Sequence variation in a minibinder directed at an ArsR family regulator

The starting design was a helical minibinder of 82 residues that laid its first two helices against a largely helical surface of a bacterial ArsR family transcriptional regulator. All structures described here were computed, and every effect on binding is a prediction drawn from them, not a measurement.

The target sequence was: MNKLTEVFKALSDRNRLRIVLALTKYDELCACQLTELIQVTSATASRHMGVLISAKIVESRKDGRWVFYRLCKEQSDLNALIHWVELQLRNDSAAKLDEKDLAKITSIDPEELCREQRGAKCCS

The starting binder sequence was: SKRLEKLKLVARLLDELVKELEGTDNVDYLRSAIFFRKKFEESTKEHEAAGVDEELGQYMKRTLKRLKKAERKLKRLKAAMQ

Computed backbone of the complex, before any changes:
Amino acid sequence: MNKLTEVFKALSDRNRLRIVLALTKYDELCACQLTELIQVTSATASRHMGVLISAKIVESRKDGRWVFYRLCKEQSDLNALIHWVELQLRNDSAAKLDEKDLAKITSIDPEELCREQRGAKCCS
Amino acid sequence: SKRLEKLKLVARLLDELVKELEGTDNVDYLRSAIFFRKKFEESTKEHEAAGVDEELGQYMKRTLKRLKKAERKLKRLKAAMQ
């Protein structure tokens, strides 16, 4: 069981909260898709993902050069918290913009998206 | 009900989080704790869950004093940063 304060600290950043909300909408997203969504450097995005992984909110898998992220589904208390957070932000204007942007981002070929994002960021 | 059970889980999480963060000087952690506690209060009012379950009501009463303490601390820290 993760300490609840570690989970809360991990969610106490606007971009980490945006990442978690994105992963409630899409079962799995790659590093370049998340980097594109939150518009930060790939190093910054990787640091955010590390914090979320350390708190056991998110897990990753590697497939060649690709890194994919998803929510951990193993702890019912964490799942209840994430669900409640999603409900509180469902009608938030910034969250709605992210949902719209994410629909566009996920329609792009992931190889093309990663190539456009400065080749050294997530896939090259 | 499933909704009430989820609210009670969130109440326990918030009670523990506010307790653990009372000693922090991190402005972002204090701001987040205040935000989520206020959002939770809105959740319980909308569904009247606090009136339906005594345990939930006790969590809300206990954390109200902690919320006000956190708000005062946040004001002090922001004033010191100017």

On binder helix 1, Val10 rested against target Trp84, Leu13 against Leu4 and Leu81, Leu17 against Phe8, and Glu20 against Thr5. On helix 2, Phe36 lay among target Phe8, Leu17, Trp84 and Val85, while binder Lys39, Phe40 and Ser43 gathered around target Trp84. Each trial was built on, and compared with, the best design so far, here called the working design.

Trial 1 combined L13V, E20M, F40Y and S43V. Binder Leu13 had touched target Leu4 and Leu81, Glu20 had met Thr5, Phe40 had met Trp84, and Ser43 had hydrogen-bonded to Trp84 and Gln88. With these mutations, predicted binding got worse. No reliable placement of the binder emerged, so the cause was uncertain, although valine has neither the reach of leucine nor the hydroxyl of serine.

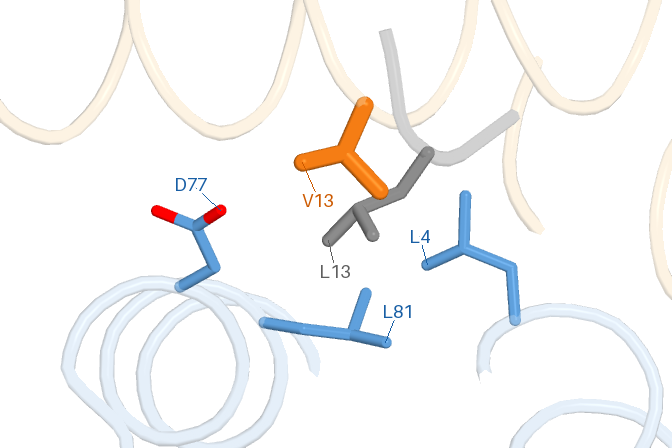
L13V near target Leu4, Asp77 and Leu81, with the old side chain in gray, the new one in orange and target residues in blue. The close-ups each come from a single predicted structure, whose polar contacts are dashed; the description keeps to bonds found in a majority of the models.

Trial 2 made K39L in helix 2, where the lysine had lain against target Trp84 and Gln88. The mutation produced far tighter predicted binding, and the variant became the working design. Leu39 kept both partners and added target Leu89. Elsewhere, binder Lys6 reached target Ala80, Tyr29 reached Thr5 and Phe36 reached Leu11, while binder Tyr29 and Ser32 stopped packing against target Ser12. Leucine probably suited this largely nonpolar patch because it could cover it without drawing a charge away from water.

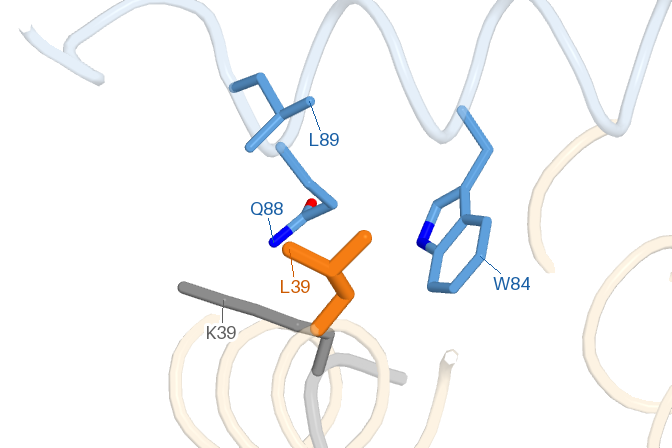
K39L beside target Trp84, Gln88 and Leu89.

Trial 3 introduced F36M at the helix 2 residue that bridged target Phe8, Leu11 and Trp84. It appeared to impair modeled binding severely, and the complex had no dependable arrangement. A flexible methionine may have been a poor substitute for a broad, rigid ring between two aromatic target residues.

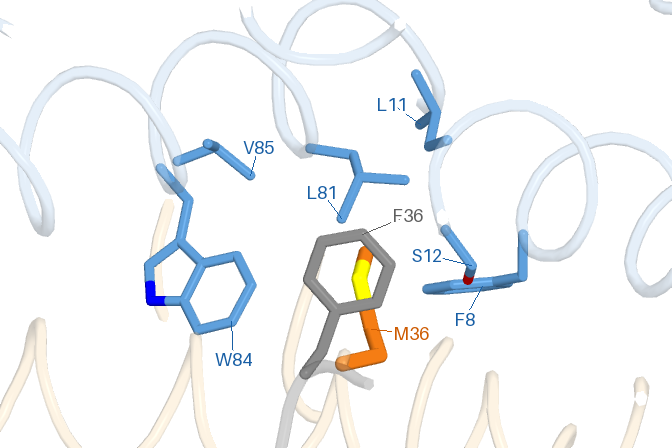
F36M, overlaid on the earlier pose, among target Phe8, Leu11, Trp84 and Val85.

Trial 4 joined L13R, L17A, F36Y and S43A. Binder Leu13 had contacted target Leu4, Phe8 and Asp77, and binder Leu17 had covered Thr5 and Phe8; Phe36 had formed the bridge just described, and Ser43 had hydrogen-bonded to Trp84. The set was predicted to render the binder far less potent at binding, and left its position unresolved. Added polarity, reduced packing and a missing hydroxyl were all plausible causes.

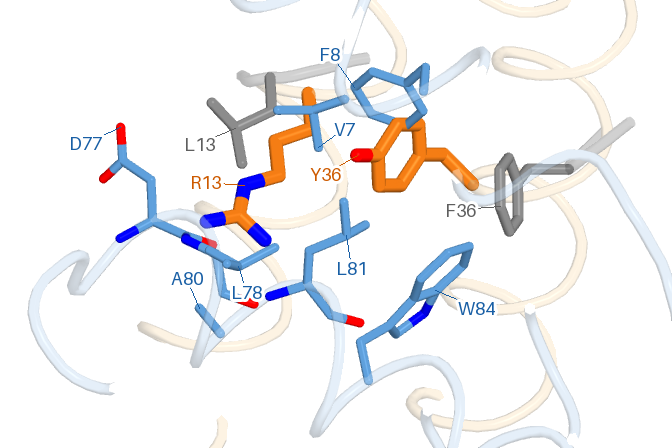
L13R and F36Y, overlaid on the earlier pose, near target Phe8, Asp77, Leu81 and Trp84.

Trial 5 tested L9Y at a helix 1 leucine that rested on target Ala80. The computed verdict was a probable large impairment. No trustworthy pose was available to inspect, but the tyrosine ring may have been too bulky for so close an approach to the target helix.

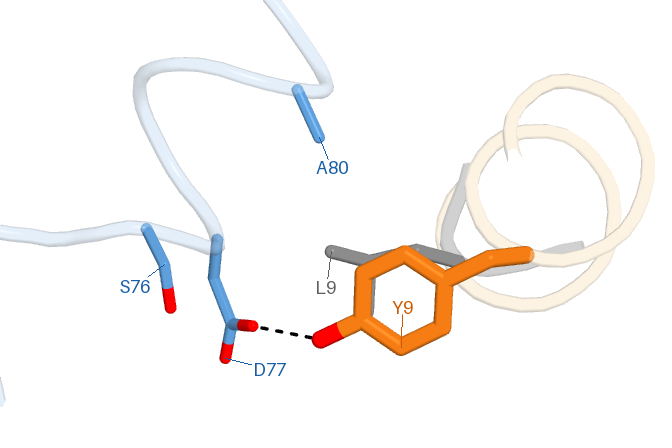
L9Y beside target Ser76, Asp77 and Ala80.

Trial 6 altered the same contact with target Ala80 through L9K. Once this mutation was made, the binder was expected to grip far more loosely than the working design, and it could not be placed with confidence. Nearby target Asp77 did not seem to compensate, which suggested that a long, charged side chain also fitted this spot poorly.

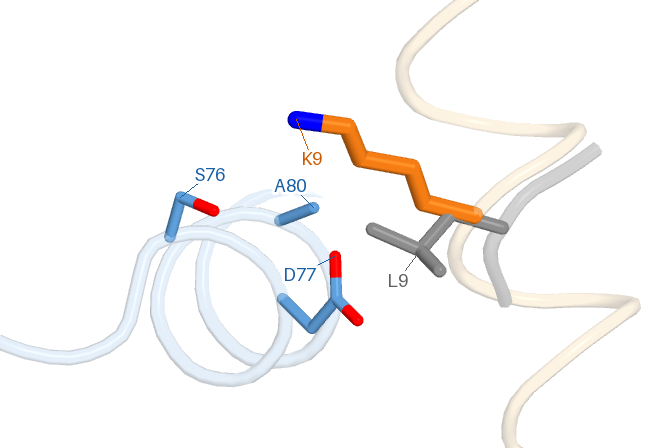
L9K beside target Ser76, Asp77 and Ala80.

Trial 7 made F36L, replacing the ring that touched target Phe8, Leu11 and Trp84. In this case predicted binding got much worse, with no credible geometry for the complex. Since leucine and methionine are both hydrophobic, the position seemed to require the size or flat aromatic face of phenylalanine as well as its nonpolar character.

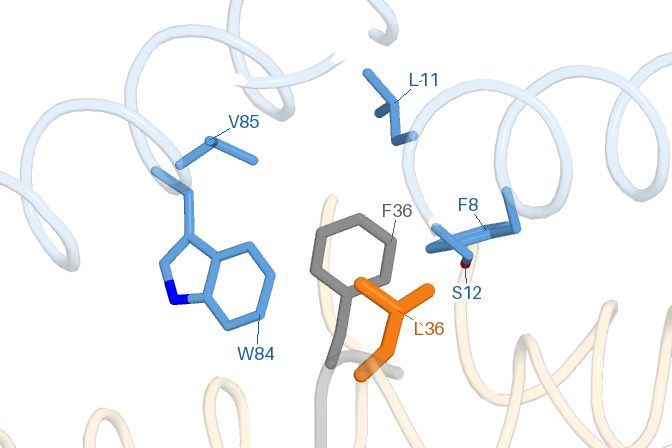
F36L among target Phe8, Leu11, Trp84 and Val85.

Trial 8 placed F40P in helix 2, where the phenylalanine had leaned on target Trp84. Compared with the working design, it produced much looser predicted binding and no settled pose. Proline lacks the backbone hydrogen needed for helical hydrogen bonding, so it may have distorted the segment carrying binder Phe36, Leu39 and Ser43.

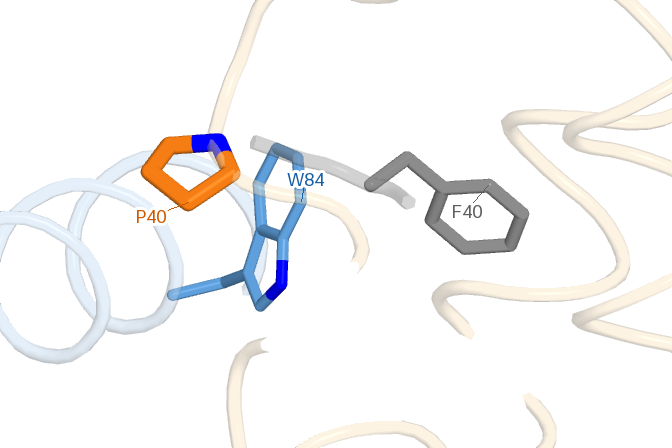
F40P, overlaid on the earlier pose, next to target Trp84.

Trial 9 comprised L14V, E16R and L39R. Binder Leu14 had touched target Phe8, Glu16 had grazed Leu4, and Leu39 had covered Trp84, Gln88 and Leu89. Together they appeared to impair computed binding greatly, and no new contacts could be assigned. Returning a positive charge to position 39 was a likely contributor, given trial 2, although its effect was not isolated.

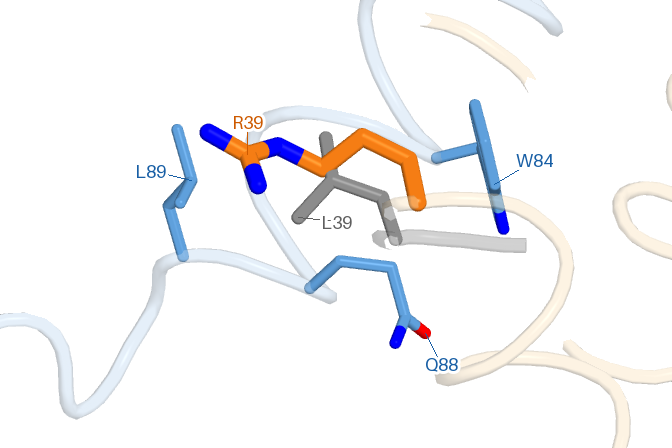
L39R, overlaid on the earlier pose, beside target Trp84, Gln88 and Leu89.

Trial 10 brought together E16D, Y29I, E42W and S43Q. Binder Glu16 and Glu42 had only brushed target Leu4 and Gln88, respectively. Binder Tyr29 had lain against target Thr5 and Lys9 with a hydrogen bond to Glu6, and Ser43 had bonded to Trp84. These changes were predicted to leave the binder much less potent at binding. Its placement was uncertain, but disturbing hydrogen bonds at both ends of the helix 2 contact surface may have mattered.

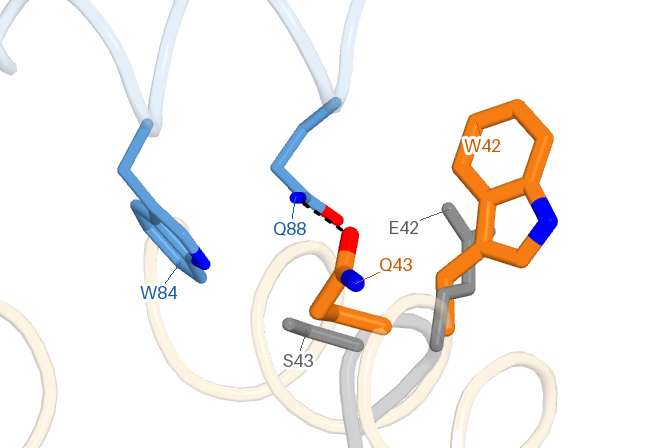
S43Q and E42W near target Trp84 and Gln88.

Trial 11 changed helix 1 with R3E, K6M, L14F and L17Y. Binder Arg3 had met target Leu87, Lys6 had met Ala80 and His83, and both leucines had touched Phe8, with binder Leu17 also reaching Thr5. The prediction was a probable severe impairment. Glu3 made no stable contact, and Met6 lay on target His83 and Leu87. Phe14 added target Trp84 and Tyr17 added target Leu4, but binder Phe36 lost Trp84. The new ring at position 14 may therefore have intruded on the packing of Phe36, though any of the four mutations could have contributed.

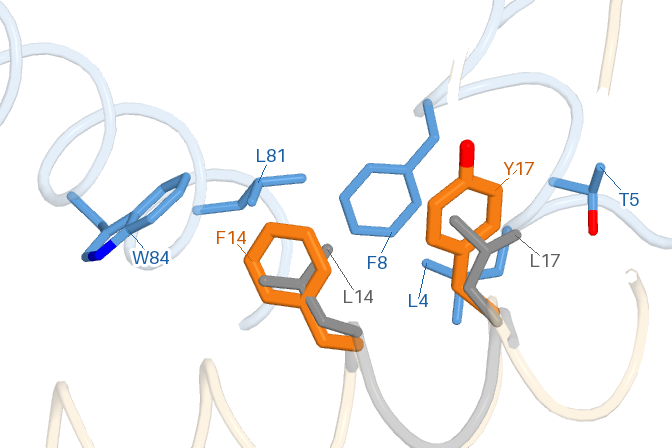
L17Y and L14F near target Leu4, Thr5, Phe8 and Trp84.

Trial 12 combined L9T, E16Q and L17W, at residues that had respectively touched target Ala80, grazed Leu4, and covered Thr5 and Phe8. With these in place, the binder was expected to grip more tightly, and it became the working design. Thr9 contacted target Asp77 and Ala80, Gln16 remained peripheral, and Trp17 spread across target Leu4, Thr5 and Phe8. Binder Glu20 also gained hydrogen bonds to the backbone of target Leu4 and Thr5. The broad indole plausibly covered the start of that target helix better, while a compact threonine may have fitted where tyrosine and lysine had not.

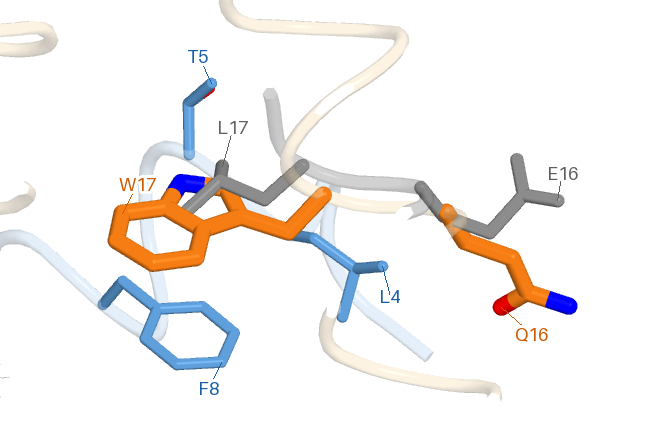
L17W and E16Q beside target Leu4, Thr5 and Phe8.

Trial 13 introduced L7M, L13E, L14Y and Q16M. Binder Leu7 and Gln16 had skimmed target Trp84 and Leu4, respectively, while Leu13 had touched Asp77 and Leu14 had touched Phe8 and Trp84. The combination appeared to impair modeled binding. The binder adopted a different pose, with Glu13 hydrogen-bonded to target Thr41 and Thr44, Tyr14 bonded to target Ser42, and neither methionine steadily engaged. A carboxylate facing target Asp77 may have helped to disfavor the original site.

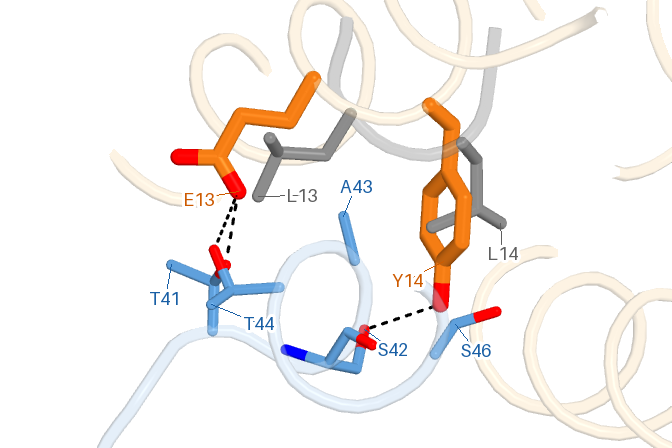
L13E and L14Y near target Thr41, Ser42, Ala43 and Thr44, with the old binder overlaid on the new pose.

Trial 14 made L13F, E20L, Y29F and L39K. Binder Leu13 had contacted target Asp77, Glu20 had bonded to the backbone of Leu4 and Thr5, Tyr29 had bonded to Glu6, and Leu39 had covered Trp84, Val85 and Gln88. For this set, predicted binding got far worse, and no convincing complex formed. Removing two hydrogen-bonding groups while reversing K39L offered a reasonable, though unproven, explanation.

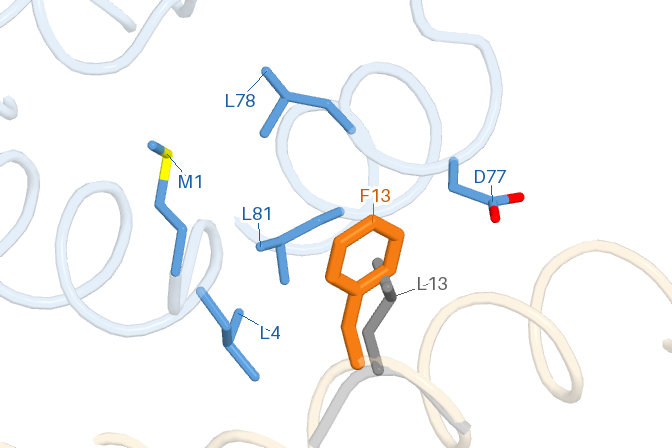
L13F among target Leu4, Asp77, Leu78 and Leu81.

Trial 15 tested Q16E, W17Y, E46R and T63I. Binder Gln16 had grazed target Leu4, Trp17 had covered Leu4, Thr5 and Phe8, and Glu46 had formed a salt bridge with Arg90; Thr63, on helix 3, had no lasting target contact. The variant produced roughly equivalent predicted binding and was not carried forward. Tyr17 kept the partners of tryptophan, Glu16 packed against target Leu4, Arg46 hydrogen-bonded to target Gln88, and Ile63 stayed unengaged. Gains around target Thr5, from binder Glu20 and Leu21, may have offset the loss of the salt bridge and of contacts made by binder Leu14 and Ser32.

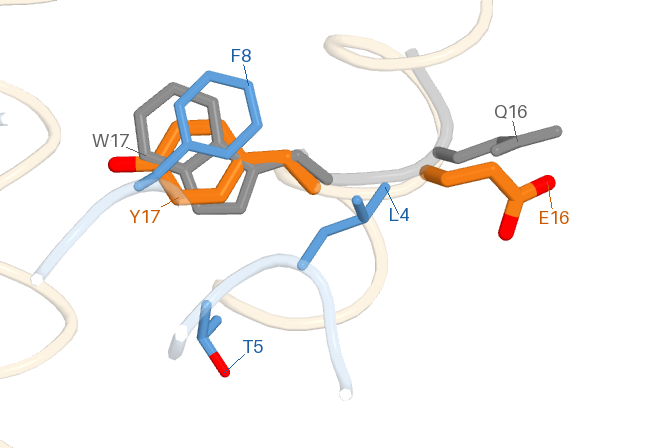
W17Y and Q16E beside target Leu4, Thr5 and Phe8.

Trial 16 joined K6M, L14I, R31D and F40L. Binder Lys6 had lightly touched target Ala80 and His83, Leu14 had met Phe8 and Trp84, Arg31 had lacked a steady partner, and Phe40 had rested on Trp84. The computed result was a probable improvement, and this variant became the working design. Met6 lay across target Ala80, His83, Trp84 and Leu87, and Ile14 kept the partners of leucine, whereas Asp31 and Leu40 merely brushed target Ser12 and Trp84, respectively. Binder Val10 and Leu13 gained target Leu81, although some contacts were lost, including the hydrogen bond from binder Ser32 to target Ser12. Fuller nonpolar packing along helix 1 was a plausible reason, but K6M had also been present in trial 11 and could not be credited alone.

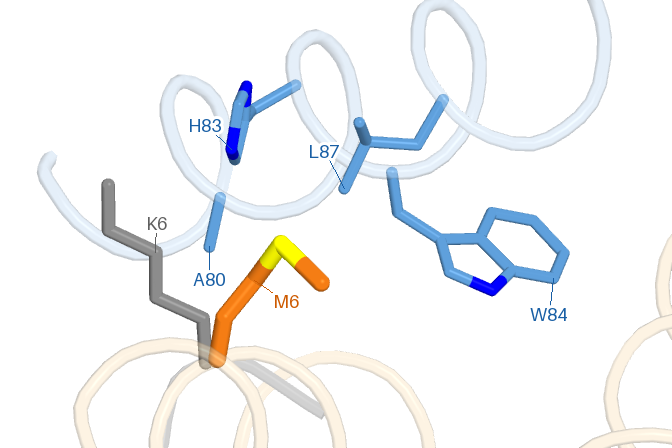
K6M beside target Ala80, His83, Trp84 and Leu87.

Trial 17 comprised M6Y, I14V, E20Y and E46K. Binder Met6 and Ile14 had made the contacts just described, Glu20 had bonded to the backbone of target Leu4 and Thr5, and Glu46 had paired with target Arg90. After these mutations, the binder was expected to grip more loosely than the working design. Tyr6 lacked the contact with target Ala80, Val14 retained Phe8 and Trp84, Tyr20 only packed against Thr5, and Lys46 grazed Leu87 and Gln88. Loss of the polar interactions of both glutamates may have contributed, as may the withdrawal of binder Leu13 from target Leu4 and Leu81.

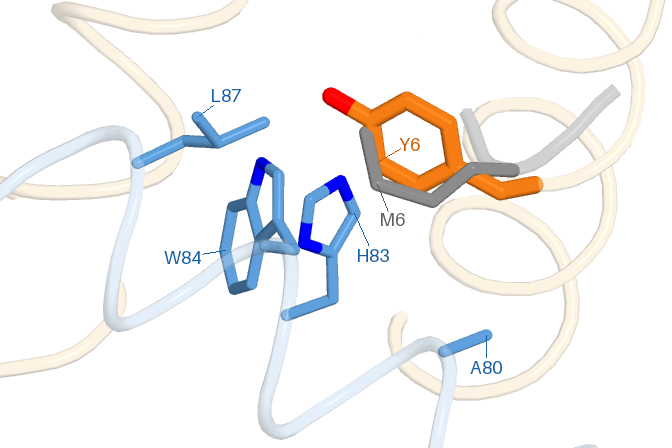
M6Y beside target Ala80, His83, Trp84 and Leu87.

The best design overall was that of trial 16, which was predicted to bind far better than the start and had a confidently modeled interface. It carried K6M, L9T, L14I, E16Q, L17W, R31D, K39L and F40L.

Its sequence was: SKRLEMLKTVARLIDQWVKELEGTDNVDYLDSAIFFRKLLEESTKEHEAAGVDEELGQYMKRTLKRLKKAERKLKRLKAAMQ

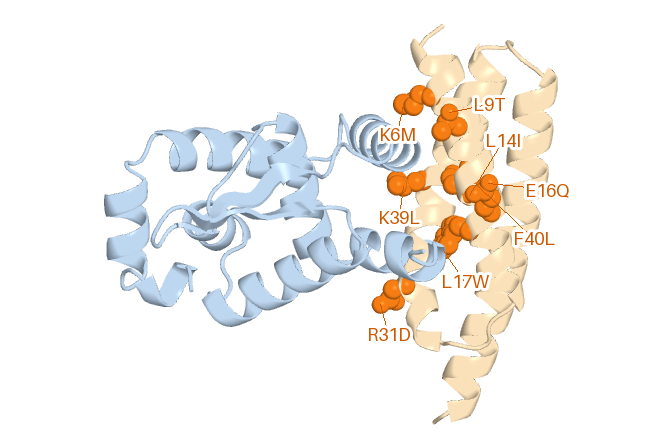
The whole final complex, with the target in pale blue, the binder in pale orange and side chains that differ from the start as orange spheres.

Taken together, the predictions favored a binder that covered the nonpolar surface around target Phe8 and Trp84 with two helices. The clearest evidence, from single mutations, supported phenylalanine at binder position 36 and leucine over lysine at 39. Evidence from combined mutations supported methionine at 6, a compact threonine at 9, leucine at 13, isoleucine or leucine at 14, and a large aromatic residue at 17. Around this core, the favored design kept polar links from binder Glu20 to the backbone of target Leu4 and Thr5, from Tyr29 to Thr5 and Glu6, from Ser43 to Trp84, and from Glu46 to Arg90, although that salt bridge appeared replaceable. The predictions disfavored tyrosine or lysine at binder position 9, methionine or leucine at 36, and proline at 40, where leucine was tolerated. Less certainly, they also argued against charged residues at 13, aromatic rings at 14, and replacing the glutamate at 20.